Client: The site on this bacterial putative DNA-binding helix-turn-helix protein mixes greasy leucines and alanines with acidic and basic side chains. How does an antibody Fv cover both kinds of surface?

The target is: MTRDRTPDNLKAVGARLRAARLALGLSQKDLYEPLDVKAATWNHWESGKRLPDPMVMARLKELHGITTDWIYAGDASALPFALARTLMKAAS

The starting heavy and light chains are: VH: QVQLQESGPGLVKPSETLSLTCTVSGGPIRNYRWSWVRQPPGKGLEWIGYIFFSGSTNYNPSLKSRLTISVDMSKSQFSLTLSSATAADTAVYYCARPLDEYLNGILGYWGQGTLVTVSS VL: DIVMTQSPLSLPVTPGEPASISCRSSQSLVNELGLLQLAWYLQKPGQSPQLLIYLADDRASGVPDRFSGSGSGTDFTLKISRVEAEDVGVYYCMQSLETPYTFGQGTRLEIK

Here is the predicted structure of the unmutated complex.
């Protein structure tokens, strides 16, 4: 668990959270308001300053289909097809 | 298959409020930015604004001072009001849904449109 | 506001021949993921607009492969490889990078 909080790991997690949001075409506010998260907290998650709260990420999965496997591990295999396709198009 | 249908008065007197409702069938309201777009007769398209299911709105600055968009999740409807109507507001009004939840800026589904005439 | 400029505004075409429509944006339409926030719509006579192309070059479901989109940054092109009678109407580009979303003026395609 402490190894997973290195600056490089936190930045990668934050970057994947940001990428999923941008693929939805949503603002940070569009995500943090329904999830009852403060703006500063969400920004810290996307910028890699803090690890996202796993319980909030579970709710994000329920709301938008963004899997915790994607957020924490970069595994796109269980993402909804349209979201995975958009993320792959962005990476090419 | 999702379908969108605009409804409301086709004739509005100057200075009165233009009011329209878009009824959504065949699909959920949640997770989309629902848009209104208008087209004056013989002219181009103008994006009016959108509402996200959370109630969060974004309005074209040209209309913002007169514009309200709202959503009723229980009726699968979203609505447009434009106060202080003038002849310049005469247009066909469309409601539109994004292509999918993941391409919210891409207007994939459109209603048939309804003409609103602002005239005395 | 991002200004979208189309050319030509009127495009008479002989059936079976190619057509090309240009759209230019006043600023880059690349978002933070590197995706081009540009779509093309066709409004056939008496109908609502319909989506043809999104993300600059992806065809919407059911759109014939004679339609193709291309572009980069600020310059975008819609091509029809062989114009058919059913392609008549007004073509609009639209940017969705930032609100207010804005359309080009439209290009009226006609059979001559």
């Amino acid at each position: 668990m402490t190894r997973d909080r290195t600056p490089d790991n936190l930045k990668a997690v934050g970057a994947r959270l940001r990428a999923a949001r941008l693929a939805l075409g949503l603002s940070q506010k569009d995500l943090y308001e329904p999830l009852d998260v403060k703006a500063a907290t969400w920004n810290h998650w996307e910028s890699g300053k803090r690890l996202p709260d796993p319980m909030v990420m579970a709710r994000l999965k329920e709301l938008h289909g963004i899997t915790t496997d994607w957020i924490y591990a970069g595994d796109a295999s269980a993402l909804p097809f349209a979201l995975a396709r958009t993320l792959m198009k962005a990476a090419s | 298959q999702v379908q969108l249908q605009e409804s409301g008065p086709g004739l509005v007197k100057p200075s009165e409020t233009l009011s329209l409702t878009c009824t959504v069938s065949g699909g959920p309201i949640r997770n989309y930015r629902w848009s209104w777009v208008r087209q004056p007769p013989g002219k181009g398209l103008e994006w009016i604004g959108y509402i996200f299911f959370s109630g969060s709105t974004n309005y074209n600055p040209s209309l913002k001072s007169r514009l309200t968009i709202s959503v009723d999740m229980s009726k699968s409807q979203f609505s447009l009001t434009l106060s202080s109507a003038t002849a310049a507001d005469t247009a066909v009004y469309y409601c539109a849904r994004p292509l999918d939840e993941y391409l919210n800026g891409i207007l994939g589904y459109w209603g048939q449109g309804t003409l609103v005439t602002v005239s005395s | 506001d991002i200004v979208m400029t189309q050319s030509p505004l009127s495009l008479p075409v002989t059936p079976g021949e190619p057509a090309s429509i240009s759209c230019r944006s006043s600023q880059s339409l690349v978002n933070e993921l590197g995706l081009l926030q540009l779509a093309w719509y066709l409004q056939k006579p008496g109908q609502s607009p319909q989506l043809l192309i999104y993300l600059a070059d992806d065809r919407a479901s059911g759109v014939p492969d004679r339609f193709s989109g291309s572009g980069s940054g600020t310059d975008f092109t819609l091509k029809i490889s062989r114009v058919e009678a059913e392609d008549v109407g007004v073509y609009y580009c639209m940017q969705s990078l930032e609100t207010p979303y804005t359309f080009g003026q439209g290009t009226r395609l006609e059979i001559k």

Consultant: Generally by burying nonpolar groups while leaving charges a partner or access to water. All structures and binding changes here are computed by a model, not measured. Numbering runs sequentially along each chain, without an antibody scheme.

Client: Heavy Asn31Ile + heavy Glu101Asp + light Leu33Asp + light Leu55Thr: keep or toss?

Consultant: Heavy Asn31 hydrogen-bonds to the target's Leu63 backbone and rests on His64, while heavy Glu101 grazes Leu24 and His64. Light Leu33 sits among target Ala19, Leu22, Ala23 and Ala90, and light Leu55 lies against Lys89. Toss; predicted binding worsens sharply, and no reliable complex emerges. Burying aspartate in a nonpolar patch is a plausible cause, though four substitutions share the blame.

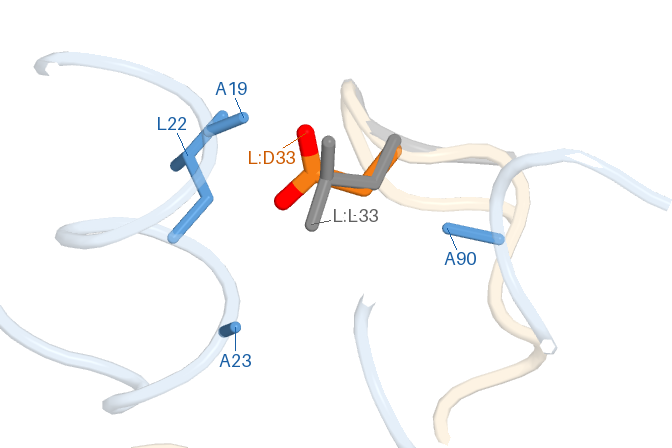
Light Leu33Asp is laid onto the earlier pose by target Ala19, Leu22, Ala23 and Ala90, with the old side chain gray, the new orange and the target blue. In every panel, a dashed line is a polar contact in that particular model; some don't hold up in repeat predictions, and the text doesn't count them.

Client: How would you describe the impact of heavy Phe52Tyr + Gly105Asn?

Consultant: Phe52, in CDR-H2, covers target Leu26 and Asp30; Gly105 has no lasting contact. Positive, the model predicts, so this becomes the best design so far. Tyr52 keeps the packing and hydrogen-bonds to target His64, while Asn105 brushes Gly25, although light Tyr54 loses its bond to target Arg85. The added hydroxyl may help, but neither substitution is isolated.

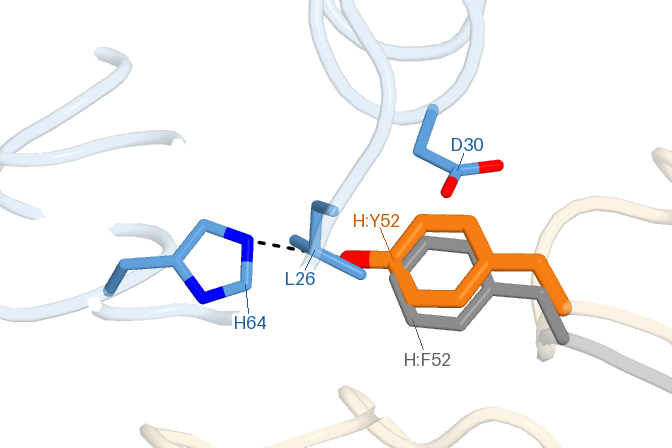
Heavy Phe52Tyr appears with target Leu26, Asp30 and His64.

Client: Explain what light Asn31Gln + Leu35Ile does to binding.

Consultant: In CDR-L1, Asn31 skims target Leu22, and Leu35 leans on Lys89 and Ala90. The pair greatly impairs predicted binding and is dropped. Gln31 gains packing and a backbone hydrogen bond at Leu22, but Ile35 loses Lys89, and heavy Asn104 loses its bond to the target's Leu24 backbone. Isoleucine's earlier branching may fit this spot poorly.

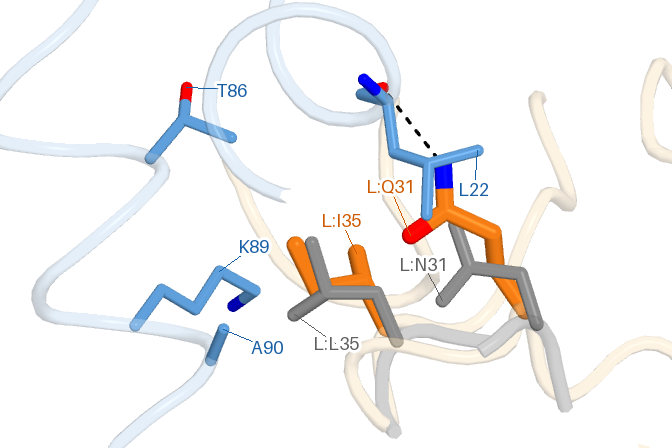
Light Asn31Gln and Leu35Ile are shown near target Leu22, Lys89 and Ala90.

Client: Does heavy Phe53Tyr reduce affinity?

Consultant: Phe53 now only grazes target Leu63. No, it raises predicted affinity, and it stays. Tyr53 lightly touches Pro34 as well as Leu63, while heavy Asn104's bond to Leu24 disappears. These contacts don't explain the gain.

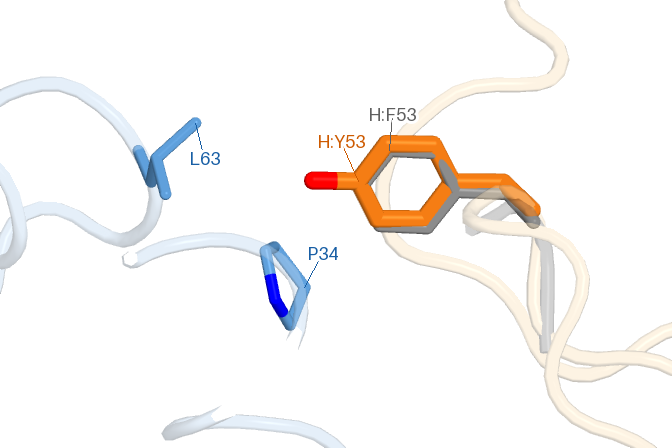
Heavy Phe53Tyr sits beside target Pro34 and Leu63.

Client: Keep or toss heavy Arg33Tyr + Tyr52Leu + Ser56Ala + Leu103Tyr?

Consultant: Arg33 forms a salt bridge with target Asp30, hydrogen-bonds to the Gly25 backbone and lies on Leu26. Tyr52 covers Leu26 and Asp30. Ser56 skims Lys29, Asp30 and Glu33, and Leu103 skims Ala23, Leu24 and Thr86. Toss; modelled binding is far worse. Tyr33 hydrogen-bonds to Asp30 but cannot pair with its charge, Leu52 hardly reaches the target, and heavy Tyr102 loses contact with Leu83 and the His64 backbone. New hydrogen bonds elsewhere apparently fail to compensate.

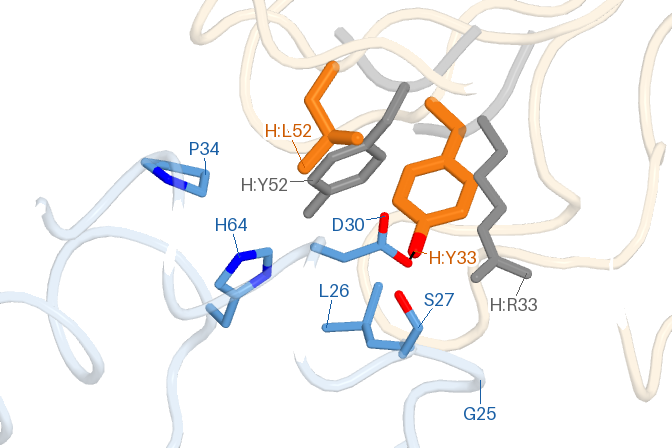
Heavy Arg33Tyr and Tyr52Leu appear with target Gly25, Leu26, Asp30 and Pro34.

Client: What is the impact of heavy Asn31Phe + light Glu32Leu?

Consultant: Asn31 holds the target's Leu63 backbone and touches His64; Glu32 pairs with Arg18 and rests on Leu22. Strongly negative, by prediction, so it is discarded. Phe31 packs against Leu63 and His64 without the hydrogen bond, and Leu32 gives up the salt bridge and most of its contact. The lost charge or the ring's bulk could be responsible.

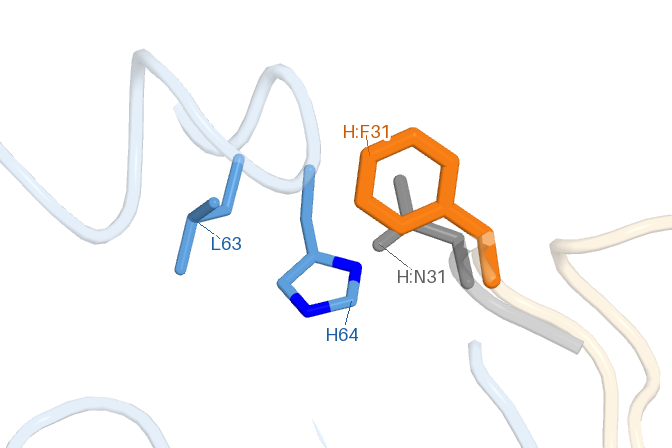
Heavy Asn31Phe is shown against target Leu63 and His64.

Client: Explain what heavy Arg30Lys + heavy Asn31Leu + light Leu36Asn + light Leu97Val does.

Consultant: Arg30 and Asn31 both hydrogen-bond to the target's Leu63 backbone, and Asn31 also touches His64. Neither light residue makes steady contact. The set enhances predicted binding and is carried forward. Both hydrogen bonds go, but Leu31 nestles against Leu63 and His64. Heavy Asn104 regains its bond to Leu24, while heavy Ser54 eases off Pro34. A medium-sized nonpolar group may suit heavy position 31, though the credit is shared.

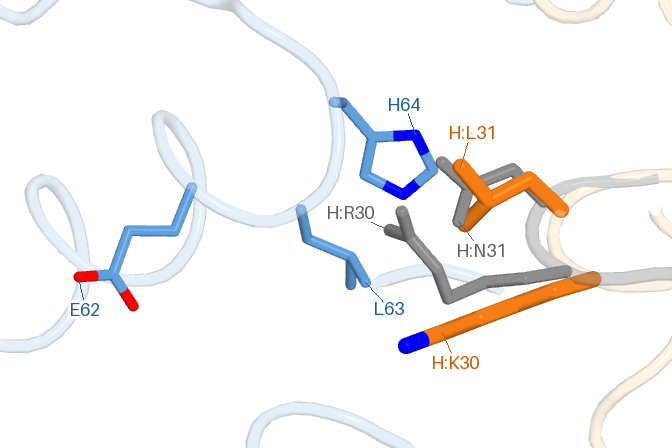
Heavy Arg30Lys and Asn31Leu lie near target Glu62, Leu63 and His64.

Client: Does heavy Tyr52Gln + heavy Asp100Glu + heavy Tyr102Trp + light Asp58Asn reduce affinity?

Consultant: Tyr52 covers target Leu26 and Asp30, Asp100 grazes Ala82, and Tyr102 fits among Leu24, Pro80, Ala82 and Leu83. Asp58 now forms salt bridges with both Arg85 and Lys89. Yes, predicted affinity falls steeply, and the variant is dropped. The model finds no convincing placement. Losing a ring, crowding a pocket and neutralizing an acid could each contribute.

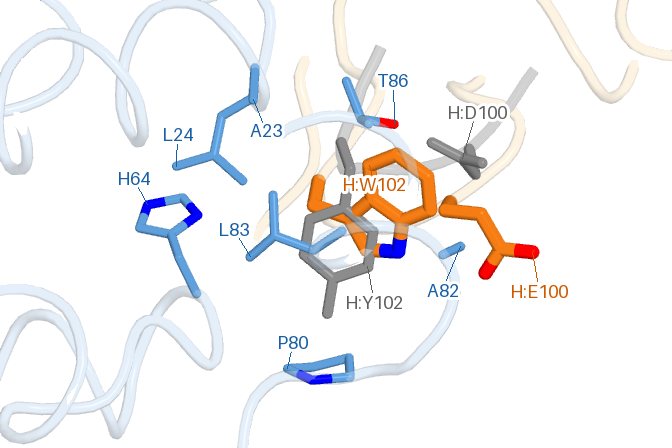
Heavy Tyr102Trp and Asp100Glu appear with target Leu24, Pro80, Ala82 and Leu83.

Client: Heavy Pro28Ser + Ser54Thr: keep or toss?

Consultant: Pro28 has no steady contact, and Ser54 just reaches target Pro34. Either; predicted binding is about the same, so the best design so far stands. Threonine's extra methyl lets it settle against Pro34, apparently too small a gain to register.

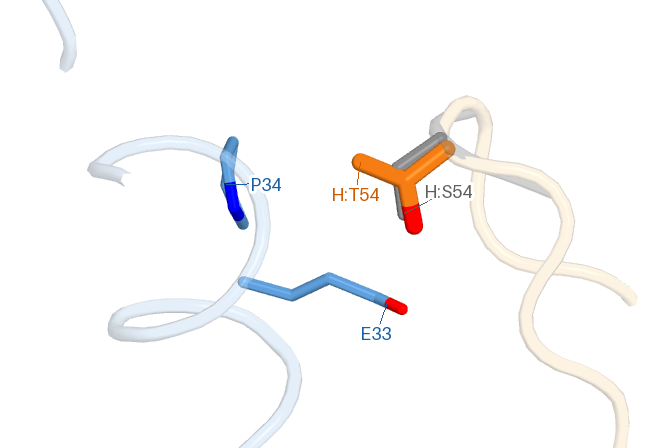
Heavy Ser54Thr is shown by target Glu33 and Pro34.

Client: How would you describe the impact of heavy Tyr52Glu + light Glu32Ile?

Consultant: Tyr52 lies over target Leu26 and Asp30, while Glu32 now only brushes Arg18 and Leu22. Very negative, most likely, and not kept. No dependable complex is predicted. Glu52 would remove the ring and put an acid beside Asp30, inviting repulsion, though Ile32 may also cost something.

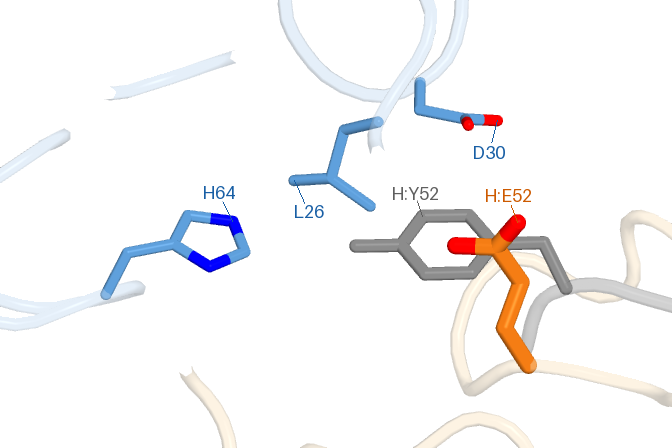
Heavy Tyr52Glu appears with target Leu26, Asp30 and His64.

Client: Explain what light Gln37Leu does.

Consultant: Gln37 has no lasting contact with the target. The substitution leaves predicted binding essentially unchanged and is not adopted. Leu37 makes no steady contact either, which probably explains the indifference.

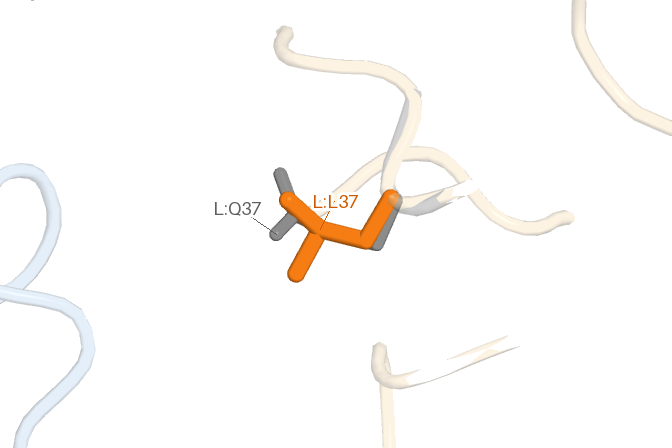
Light Gln37Leu is shown with no target residue close enough to draw.

Client: Does light Leu33Tyr reduce affinity?

Consultant: Leu33 fills the patch formed by target Ala19, Leu22, Ala23 and Ala90. Yes, it reduces predicted affinity, so leucine stays. Tyr33 reaches Leu87 and hydrogen-bonds to its backbone, but loses Ala23. A compact aliphatic side chain seems to match this surface better than a long, flat ring, even one offering an extra bond.

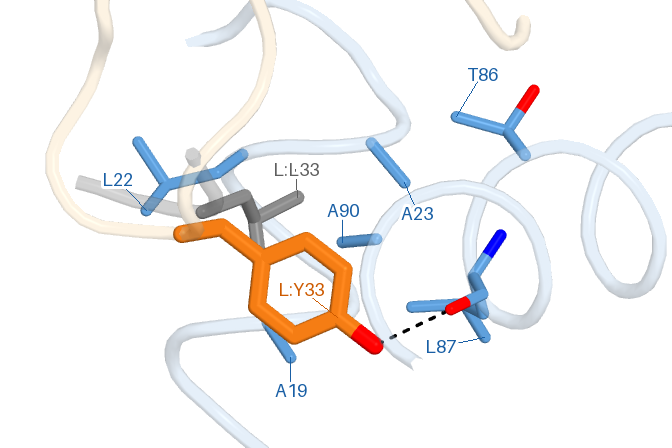
Light Leu33Tyr sits among target Ala19, Leu22, Ala23, Leu87 and Ala90.

Client: Keep or toss light Asp58Leu?

Consultant: Asp58, in CDR-L2, pairs with target Arg85 and Lys89 and also rests against that lysine. Toss; predicted binding worsens. Leu58 still lies against Lys89 but forms neither salt bridge. With only one substitution involved, this is good reason to infer that the charge matters.

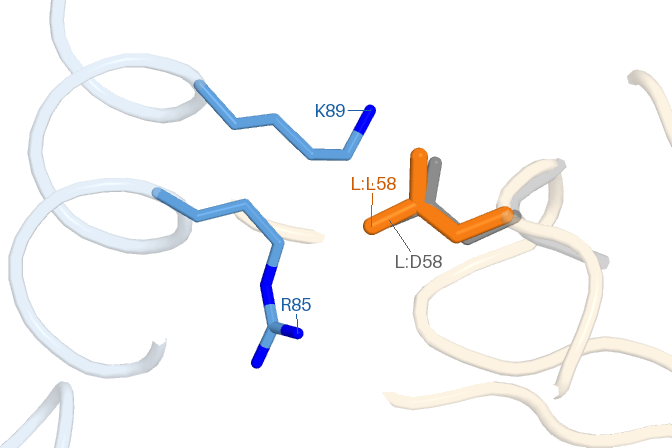
Light Asp58Leu faces target Arg85 and Lys89.

Client: What is the impact of heavy Arg33Met + heavy Ser54Thr + light Leu35Ile + light Asp58Gly?

Consultant: Arg33 engages target Gly25, Leu26 and Asp30, and Ser54 grazes Pro34. Leu35 leans on Lys89 and Ala90, while Asp58 pairs with Arg85 and Lys89. Heavily negative, the model predicts, so it is set aside. Met33 makes only faint contact, Gly58 makes nothing steady, and both Ile35 and light Leu55 lose Lys89. Thr54 meets Pro34, and heavy Tyr50 and Tyr52 gain hydrogen bonds, but losing salt bridges at both ends of the site probably outweighs that.

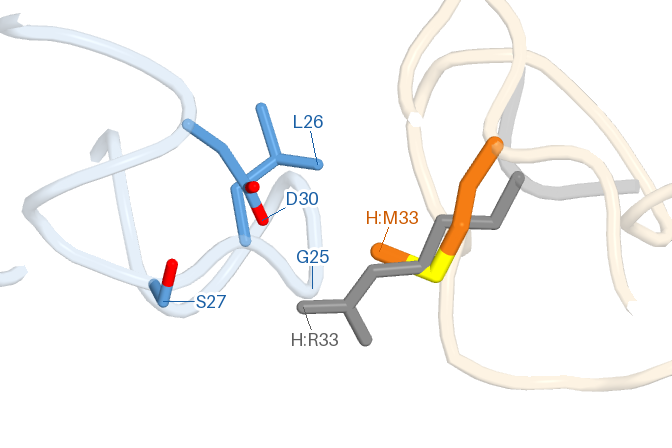
Heavy Arg33Met appears with target Gly25, Leu26 and Asp30.

Client: Explain what heavy Ser54Thr + heavy Glu101Ile + heavy Ile106Val + light Gln37Leu does.

Consultant: Ser54 skims target Pro34, Glu101 skims Leu24, and the other two have no steady contact. It enhances predicted binding and becomes the best design so far. Thr54 rests on Pro34, Ile101 still only skims Leu24, and heavy Asn104 loses a bond to that residue's backbone. Thr54 and Leu37 each appear in an earlier neutral variant, which points to the CDR-H3 substitutions or the combination. Removing a charge beside Leu24 might help, but the contacts don't settle it.

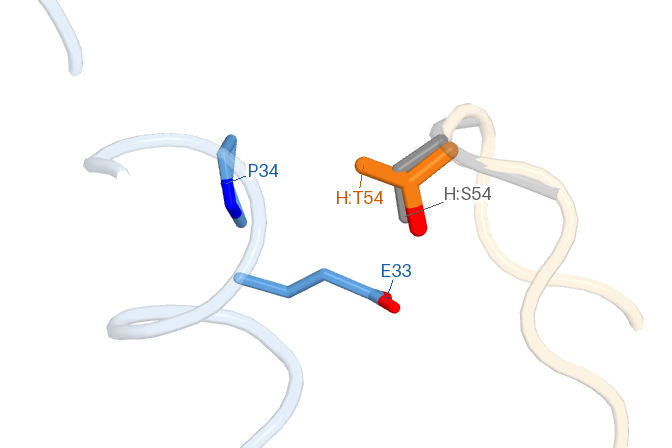
Heavy Ser54Thr is shown near target Glu33 and Pro34.

Client: Does light Glu98Gln reduce affinity?

Consultant: Glu98, in CDR-L3, makes no steady contact. No, predicted affinity stays about as is, and glutamate is retained. Gln98 also stays clear of the target, so this charge seems to matter little.

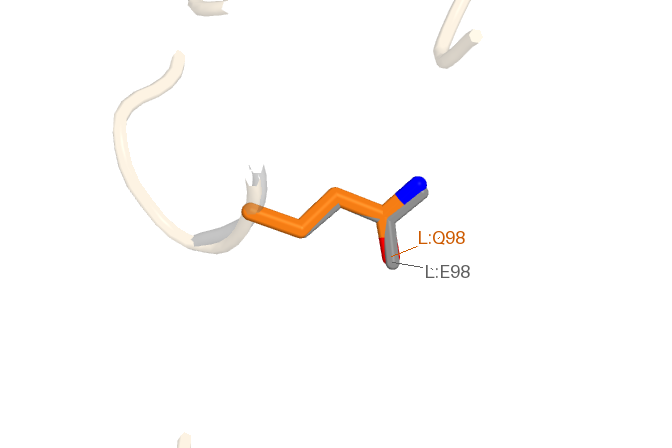
Light Glu98Gln appears with no target residue within drawing range.

Client: Heavy Asp100Glu + light Glu32Gln: keep or toss?

Consultant: Asp100 brushes target Ala82, and Glu32 brushes Arg18 and Leu22. Toss; predicted binding worsens. Both replacements keep those faint contacts, and heavy Tyr102 even gains a hydrogen bond to the target's His64 backbone, so the contacts offer no explanation. Weaker attraction to Arg18 is possible, as is a disturbed CDR-H3.

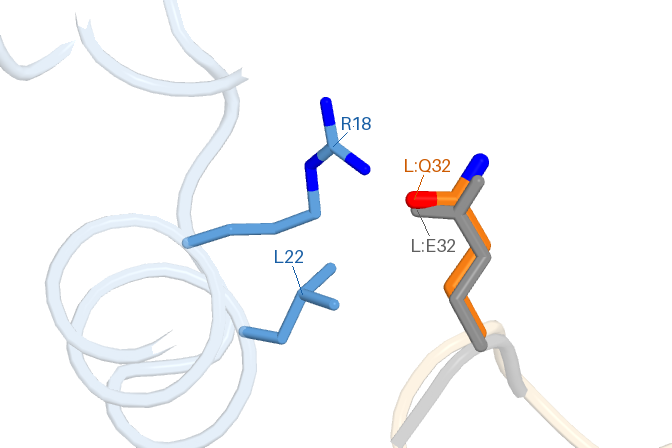
Light Glu32Gln lies near target Arg18 and Leu22.

Client: How would you describe the impact of heavy Arg33Tyr + heavy Leu103Phe + light Leu33Phe + light Asp58Asn?

Consultant: Arg33 holds target Gly25, Leu26 and Asp30, and Leu103 grazes Ala23 and Leu24. Light Leu33 occupies the patch around Leu22, and Asp58 pairs with Arg85 and Lys89. Severely negative, by prediction, and discarded. No trustworthy complex emerges, plausibly because two charged anchors vanish while a ring crowds the nonpolar patch.

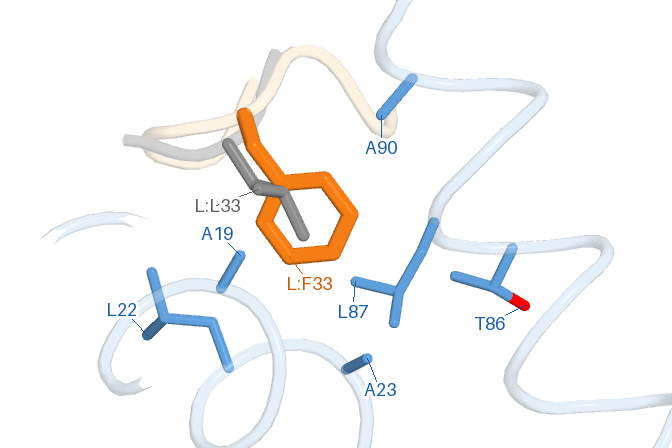
Light Leu33Phe appears with target Ala19, Leu22, Ala23 and Ala90.

Client: Which design is best overall?

Consultant: The one carrying heavy Arg30Lys + Asn31Leu + Phe52Tyr + Phe53Tyr + Ser54Thr + Glu101Ile + Gly105Asn + Ile106Val and light Leu36Asn + Gln37Leu + Leu97Val. Its predicted binding is far better than the start's, and the model is confident of its interface.

Its sequences are: VH: QVQLQESGPGLVKPSETLSLTCTVSGGPIKLYRWSWVRQPPGKGLEWIGYIYYTGSTNYNPSLKSRLTISVDMSKSQFSLTLSSATAADTAVYYCARPLDIYLNNVLGYWGQGTLVTVSS VL: DIVMTQSPLSLPVTPGEPASISCRSSQSLVNELGLNLLAWYLQKPGQSPQLLIYLADDRASGVPDRFSGSGSGTDFTLKISRVEAEDVGVYYCMQSVETPYTFGQGTRLEIK

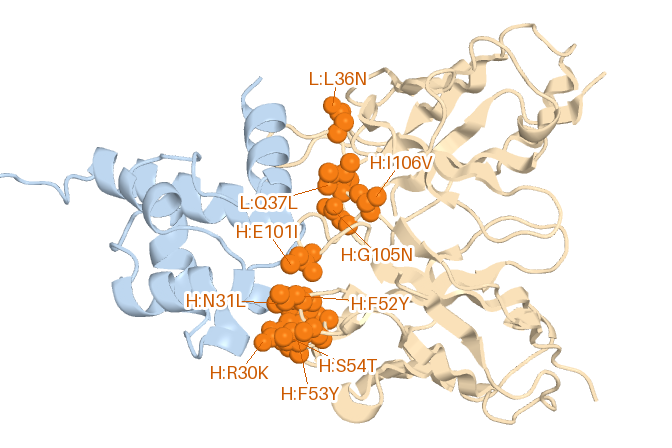
The whole final complex shows the target in pale blue, the binder in pale orange and side chains differing from the start as orange spheres.

Client: So what does this target want from a binder?

Consultant: The predictions favor fitted nonpolar contacts flanked by complementary charges. Heavy Arg33 answers target Asp30, while light Asp57 and Asp58 answer Lys89, with Asp58 also reaching Arg85. Heavy Tyr52 supplies a ring over Leu26 and Asp30, heavy Tyr102 fills the space among Leu24, Pro80, Ala82 and Leu83, and heavy Asn104 meets Leu26 and the Leu24 backbone. Leucines suit light 33 on the patch around Leu22, light 35 and 55 along Lys89, and heavy 31 against Leu63. Tyrosine is preferred to phenylalanine at heavy 53.

The clearest things to avoid, each seen alone, are tyrosine at light 33 and leucine in place of light Asp58. Replacing heavy Arg33, heavy Tyr52, light Glu32 or light Leu35 also fares badly, though only in combinations. Extra hydrogen bonds are no guarantee: the predictions favor preserving fit and charge pairing first.